# Side-chain replacements in a nanobody against a Serendipita GSKIP domain-containing protein

The target was a GSKIP domain-containing protein from Serendipita: MAAASTENFYKAELNRTMRENAFGLKSWTMIPASSTADELHSAVVRVELLEGMTVYIRLTYVGYEIIADPSTQESQSPQMEISESLDELLRALSPAFNQAYTEKLMTRLNRVLVH

The starting nanobody, numbered sequentially along its chain, was: QVQLQESGGGLVQAGGSLRLSCAASGRDFNPIWIGWFRQAPGKEREFVTAIIVPVNLPNYADSVKGRFTISRDNAKNTAYLQMNSLKPEDTAVYYCAGRFSSPSSRGDLQYYWGQGTQVTVSS

The predicted pose of the binder on its target:
Amino acid sequence: MAAASTENFYKAELNRTMRENAFGLKSWTMIPASSTADELHSAVVRVELLEGMTVYIRLTYVGYEIIADPSTQESQSPQMEISESLDELLRALSPAFNQAYTEKLMTRLNRVLVH
Amino acid sequence: QVQLQESGGGLVQAGGSLRLSCAASGRDFNPIWIGWFRQAPGKEREFVTAIIVPVNLPNYADSVKGRFTISRDNAKNTAYLQMNSLKPEDTAVYYCAGRFSSPSSRGDLQYYWGQGTQVTVSS
Repeated sequence: MAAASTENFYKAELNRTMRENAFGLKSWTMIPASSTADELHSAVVRVELLEGMTVYIRLTYVGYEIIADPSTQESQSPQMEISESLDELLRALSPAFNQAYTEKLMTRLNRVLVH
Repeated sequence: QVQLQESGGGLVQAGGSLRLSCAASGRDFNPIWIGWFRQAPGKEREFVTAIIVPVNLPNYADSVKGRFTISRDNAKNTAYLQMNSLKPEDTAVYYCAGRFSSPSSRGDLQYYWGQGTQVTVSS
């Protein structure tokens, strides 16, 4: 609660959804905003996929998108559709994430059907 | 629906260079990423490099950073791996791999592997 006063909605939301999707990832790290305006309107995370790739994901009011490494590139053109949910984006990128996602669903379904 | 064909492998002295190519062919596909994995005898297949195509974002395993460079020719649907300062530890079969989407298969993503090309680095 108290920490939310120093953290924008997008940073809090991205952190929450990353925790929910951590089951299919190697690791992830929130990337600090470069300006106050950016902090209020977006959040960025660096993600290590199980395949060994590293990607950067930005959350804004329009959704989730893959971006270039923010430390090396200023200008970039949007070249990938924005996803409304993080799990859809990760499933599109990562076969290993998609398999982990499917296994999680099957485990939940088996628990329901055991009766 | 997509076929990946690697080429450019061979025998090279330590410290030398090789360039691998991976041509993607097929109909009605959009690449999400394309790259290389490698497998040495008796070892698990490991990630080497990939490029996230829509944002042109290259990615490298720590063991090859600074020595290997991935690039792509959009017009030819071909990825290239320039391997410099090769070490005996780089000896492996190199597999091109990629993740592609198809407009006709709404949300279905396919993961493809090439046949592999041998790279041997002698000391």

All structures and outcomes were computed rather than measured, with the effect of each replacement inferred from how the predicted interface scored.

## CDR2 and neighbouring CDR1

The first round combined Ile52Leu and Asn59Gly in CDR2. Ile52 had rested on the target's Val55, while Asn59 had touched target Met53 and Thr54 and hydrogen-bonded to the Thr54 backbone. The variant was a far poorer predicted binder than the starting design and could not be placed reliably. Glycine cannot supply a side-chain hydrogen bond, and leucine branches differently from isoleucine, so either might have loosened the hold on this target strand.

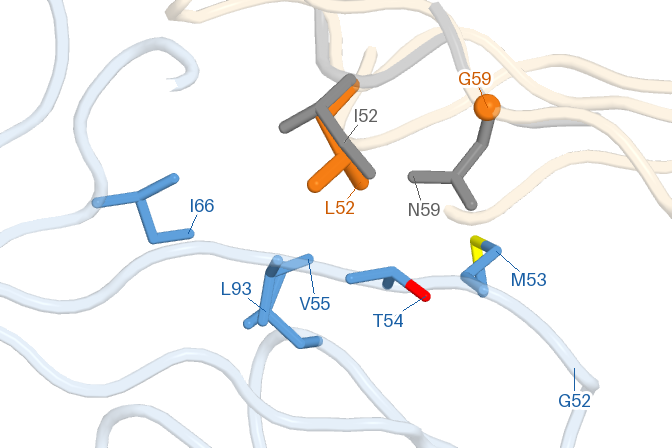
Ile52Leu and Asn59Gly, laid onto the earlier pose near target Met53, Thr54 and Val55, with old side chains gray, new ones orange and target residues blue. Dashes in these pictures mark polar contacts in a single prediction; the text goes by what most predictions agree on, which may be fewer bonds.

Round 2 tested Pro54Ala, at a CDR2 proline that had lain against Met80 in a target loop. Predicted binding was much tighter, and this became the best design so far. Ala54 only grazed target Pro78, Gln79 and Glu81, but the binder's Ile32 now reached target Ala92, and its Leu57 reached target Ala68. Removing the rigid ring may have let the binder's loops settle more closely.

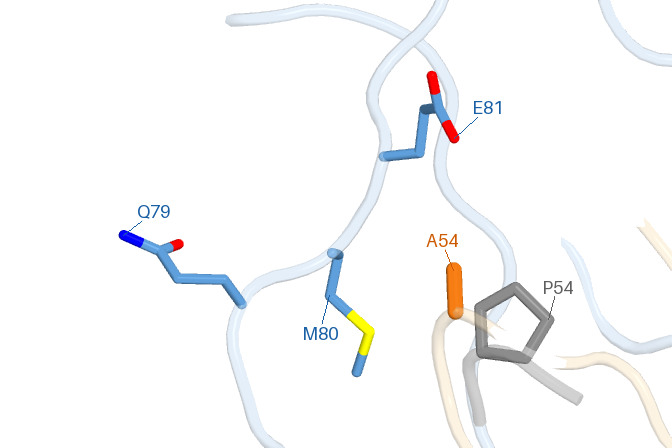
Pro54Ala beside target Gln79, Met80 and Glu81.

Round 3 paired Ile32Lys in CDR1 with Ala54Trp, altering the contact with target Ala92 and the light touch around target Gln79. The result was inferior by the score to the best design so far. Lys32 formed a salt bridge with target Glu81, and Trp54 lay against target Ile66, Glu81 and Leu93. These additions did not explain the decline, although burying a charge or accommodating a large ring can be costly.

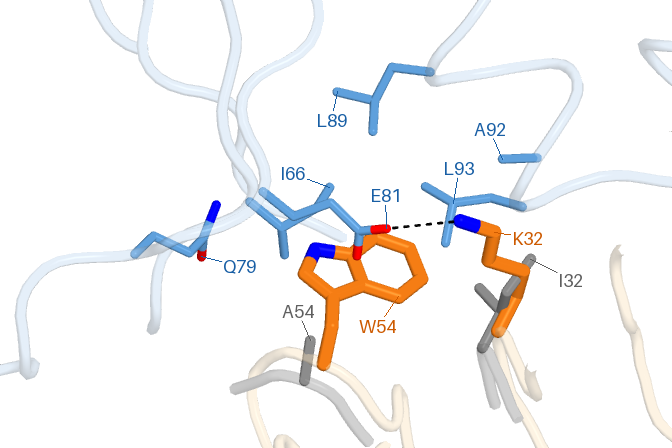
Ala54Trp and Ile32Lys near target Ile66, Glu81 and Leu93.

In round 4, Ile32Phe and Leu57Phe replaced the side chains resting on target Ala92 and Ala68, respectively. This variant was predicted to bind more weakly. Phe32 met target Glu81, Ala92 and Leu93, whereas Phe57 scarcely reached Ala68. The pose shifted, and the binder's Trp33 lost target Met53 and moved its hydrogen bond from the Leu93 backbone to that of Ala92. One or both rings may have displaced the binder.

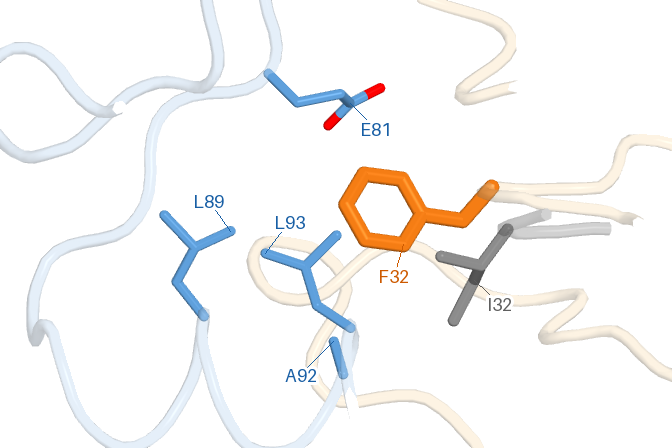
Ile32Phe among target Glu81, Leu89, Ala92 and Leu93.

## CDR3, CDR1 and the target segment from Arg91 to Pro95

Round 5 introduced Ile32Met and, in CDR3, Tyr111Lys. The original residues had contacted target Ala92 and Pro95, respectively. By the score the variant was greatly inferior, and no dependable pose emerged. A flexible, charged lysine was plausibly a poor substitute for an aromatic face against proline, but its effect could not be separated from that of the methionine.

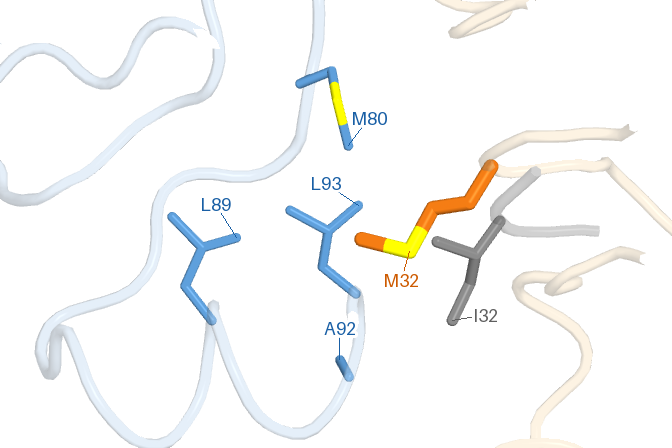
Ile32Met near target Leu89, Ala92 and Leu93.

Leu109Ser, in round 6, changed the CDR3 residue that had covered Ala92 in a target helix. Predicted binding weakened sharply, leaving the binder's position uncertain. The small, polar serine probably could not reproduce leucine's fit over the alanine methyl group.

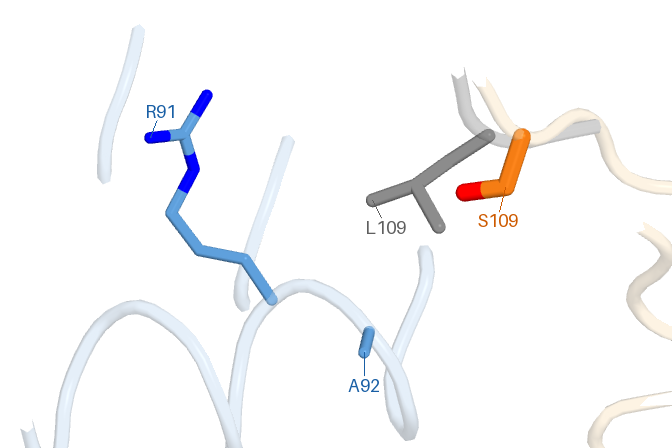
Leu109Ser, laid onto the earlier pose beside target Arg91 and Ala92.

Round 7 examined Arg99Met in CDR3. Arg99 had hydrogen-bonded to the backbone of target Arg91 and Ala92 and leaned on target Pro95. The replacement gave a much poorer predicted binder. Met99 kept only the Pro95 contact, and the binder's Ile32 and Leu57 lost their target partners. Methionine apparently gave up the hydrogen bonds without offering broader packing in exchange.

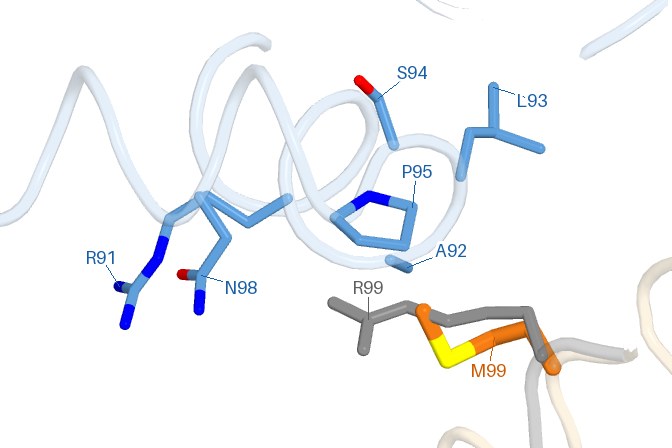
Arg99Met beside the target segment from Arg91 to Pro95.

Round 8 made the CDR1 replacement Trp33Tyr. The tryptophan had spanned target Met53 and Leu93 and hydrogen-bonded to the Leu93 backbone. The variant was predicted to bind far more weakly and had no convincing pose. Tyrosine, with a smaller ring and a differently placed donor, probably could not bridge strand and helix in the same way.

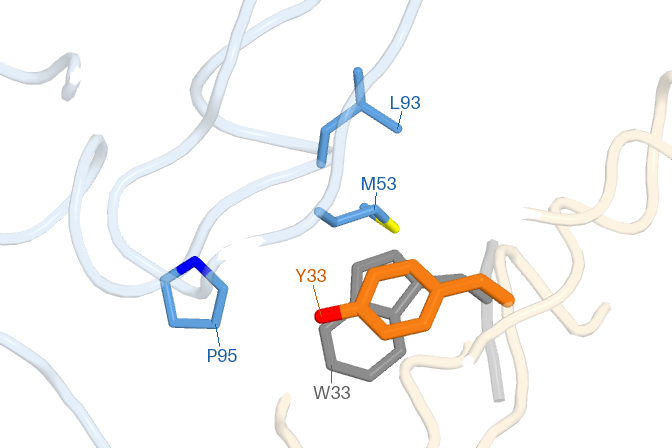
Trp33Tyr with target Met53, Leu93 and Pro95.

Round 9 combined Leu57Glu, at the contact with target Ala68, and Arg99Tyr, at the contacts with target Arg91, Ala92 and Pro95. The pair yielded a better predicted binder, and both replacements were carried forward in the new best design so far. Tyr99 kept a hydrogen bond to the Arg91 backbone and lay along target Ala92, Leu93, Ser94 and Pro95. Glu57 touched target Ala68 and Asp69 and hydrogen-bonded to the Asp69 backbone, despite the nearby like charge. The binder's Trp33 also gained target Pro95, while its Ile32 moved from target Ala92 to Leu93. The ring's broad coverage and the new hydrogen bond were both plausible contributors, but neither replacement was tested alone.

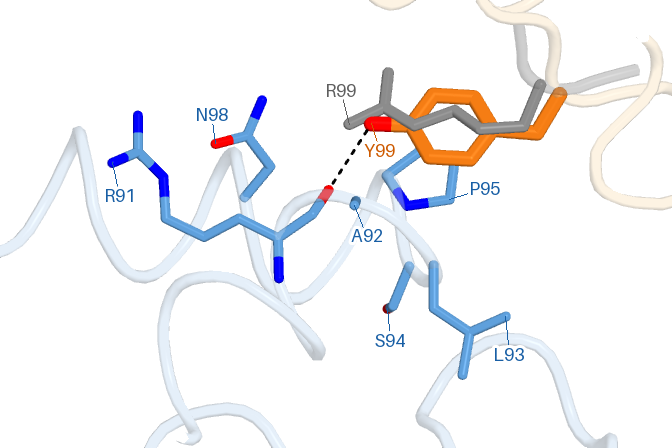
Arg99Tyr along the target segment from Arg91 to Pro95.

In round 10, Ile32His and Tyr99Gly replaced the residue on target Leu93 and the ring lying along that segment. Relative to the round 9 design, predicted binding was much weaker, and the complex could not be modelled with confidence. Removing the ring was a likely cause, though the more polar histidine may have contributed.

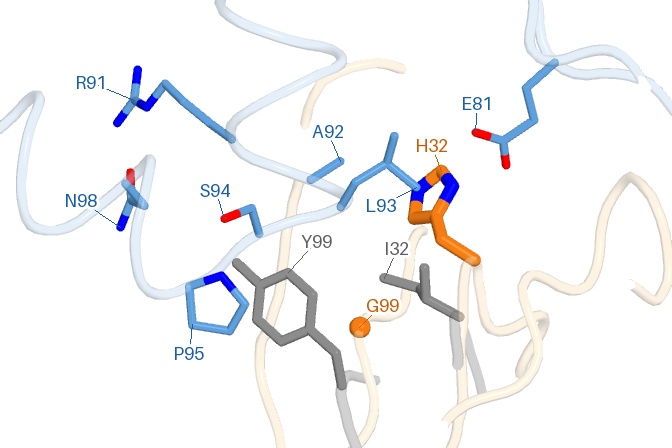
Tyr99Gly and Ile32His near target Glu81 and Arg91 to Pro95.

Round 11 joined Asn59Asp, at the contact with target Met53 and Thr54, to Tyr99Pro, at the contact with target Arg91 to Pro95. This combination was far inferior by the score. Asp59 retained the hydrogen bond to the Thr54 backbone but not the packing, and Pro99 only brushed target Ala92 and Leu93. Both positions had lost close contact, so either could have been responsible.

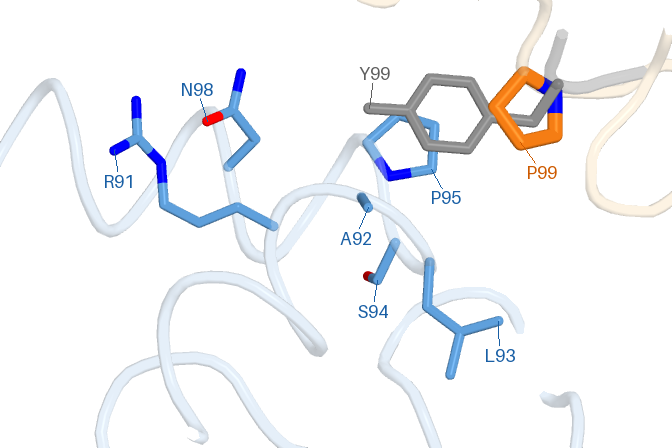
Tyr99Pro facing target Arg91, Ala92, Leu93 and Pro95.

## The surface around target Met53

Round 12 tested Trp33Ile. By then the tryptophan touched target Met53 and Pro95 and still bonded to the Leu93 backbone. A far poorer predicted binder resulted, with no trustworthy pose. Isoleucine has neither a ring nor a side-chain donor. Together with the tyrosine result, this suggested a need for the indole's particular shape and bonding geometry.

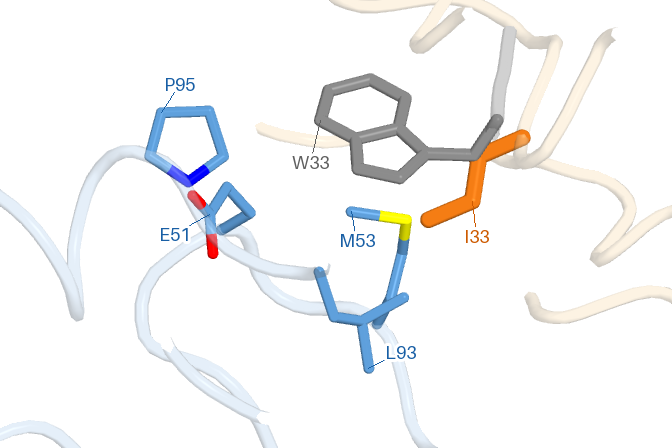
Trp33Ile near target Glu51, Met53, Leu93 and Pro95.

Ala50Ser, in round 13, added a hydroxyl to a CDR2 residue that sat against target Met53. Predicted binding became much weaker. Ser50 still touched Met53, but the binder's Ile52 no longer did, and its Ile32 lost target Leu93. The hydroxyl may have been poorly accommodated in a snug, nonpolar space.

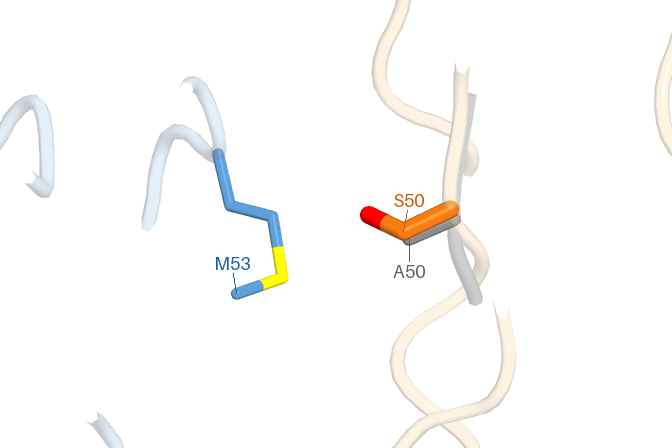
Ala50Ser against target Met53.

Round 14 paired Ile52Trp with Tyr99Phe. Ile52 had contacted target Met53 and Val55, and Tyr99 had combined packing with its bond to the target's Arg91 backbone. The score was essentially unchanged, and the round 9 design was retained. Trp52 extended to target Leu49 and Leu93 and hydrogen-bonded to the Thr54 backbone, while Phe99 kept the packing but lost the hydrogen bond. The ring at position 99 may therefore have mattered more than its hydroxyl, unless Trp52 compensated for the loss.

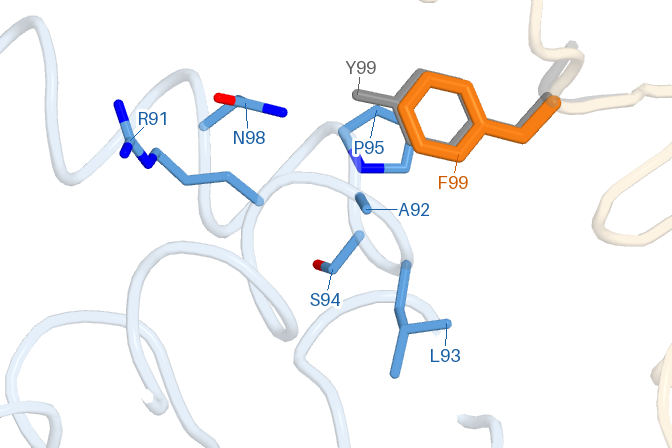
Tyr99Phe along the target segment from Arg91 to Pro95.

Round 15 returned to the alanine on target Met53 with Ala50Tyr. The variant was markedly inferior by the score. Tyr50 touched Met53, but the pose shifted and the binder's Trp33 and Ile52 both lost that residue. As with serine, the site seemed to leave little room for anything larger or more polar than a methyl group.

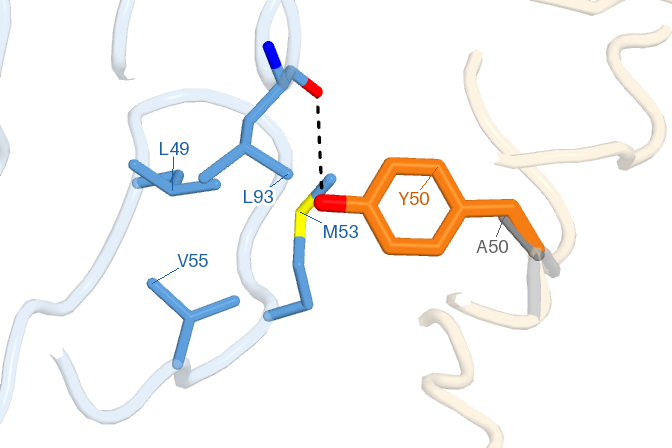
Ala50Tyr near target Leu49, Met53, Val55 and Leu93, with the old binder laid onto the new pose.

## Contacts with the target's helix, strands and Asp69 loop

Round 16 made the replacement Leu109Ile at the contact with target Ala92. This isomer was predicted to bind much more weakly. In a shifted pose, Ile109 lay on target Arg91 instead, and the binder's Trp33 lost both target Met53 and its bond to the Leu93 backbone. Since serine had also fared poorly, leucine's shape appeared to matter in addition to its hydrophobicity.

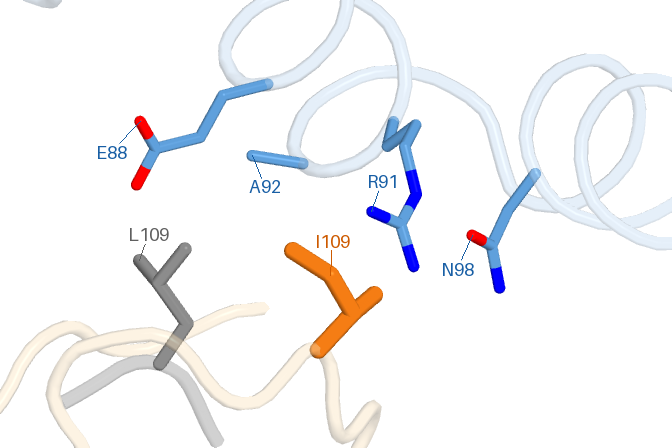
Leu109Ile near target Arg91 and Ala92, with the old binder laid onto the new pose.

Round 17 tested Asn59Gly alone, removing the side chain that had touched target Met53 and bonded to the Thr54 backbone. It produced a much poorer predicted binder. Gly59 hardly reached Met53, the pose moved, and the framework residue Phe47 lost target Gly52. Asparagine probably held the binder in register on the strand, and its removal might have sufficed to explain the first round.

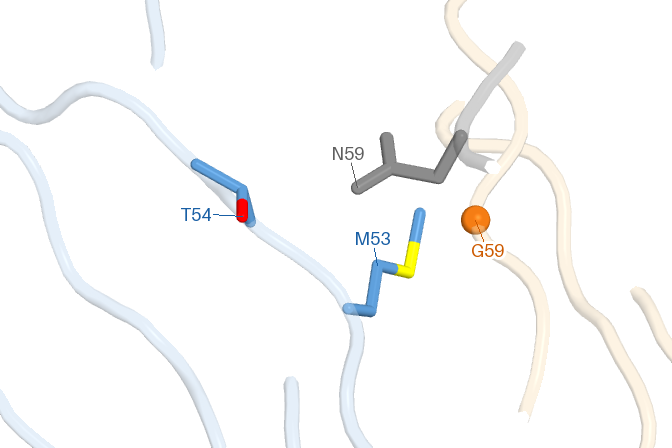
Asn59Gly beside target Met53 and Thr54.

Round 18 combined Val55Thr and Glu57Lys in CDR2. Val55 had rested on target Ile66, Ile67 and Ala68, and Glu57 had touched Ala68 and bonded to the Asp69 backbone. Predicted binding was weaker. Thr55 made only faint contact with the isoleucines, and Lys57 barely reached Asp69 despite their opposite charges. Reduced nonpolar packing, the missing hydrogen bond or both could have accounted for this.

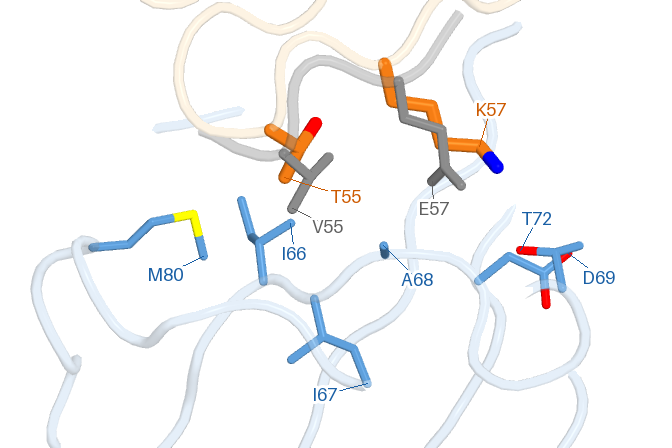
Val55Thr and Glu57Lys near target Ile66, Ile67, Ala68 and Asp69.

## What the predictions favor

The best design overall came from round 9 and carried Pro54Ala, Leu57Glu and Arg99Tyr. It had a confidently modelled interface and was a far better predicted binder than the starting nanobody.

Its sequence was: QVQLQESGGGLVQAGGSLRLSCAASGRDFNPIWIGWFRQAPGKEREFVTAIIVAVNEPNYADSVKGRFTISRDNAKNTAYLQMNSLKPEDTAVYYCAGYFSSPSSRGDLQYYWGQGTQVTVSS

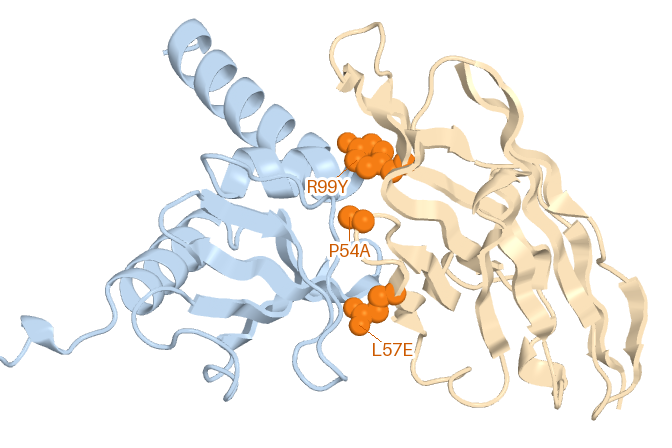
The final complex, with the target pale blue, the binder pale orange and the side chains that differ from the start as orange spheres.

The predictions favored a binder that gripped both the target's Met53 strand and its segment from Arg91 to Pro95. In the binder, Trp33 bridged the two, and Ala50, Ile52 and Asn59 fitted the strand through a small methyl group, nonpolar packing and a bond to the target backbone, respectively. The framework residues Phe37 and Phe47 lay nearby but were never varied. The other segment suited leucine at position 109 and, in the combinations tested, an aromatic ring at 99, with Ile32 and Tyr111 alongside. Alanine was preferred to proline at 54, and Val55 with Glu57 to the threonine and lysine pair.

The predictions argued against replacing the binder's Trp33 or Leu109 even conservatively, adding bulk or polarity at 50, removing the side chain at 59, or placing methionine at 99. Extra contacts and complementary charges were not enough in themselves, and every variant that shifted the pose and pulled Trp33 off target Met53 was a poorer predicted binder.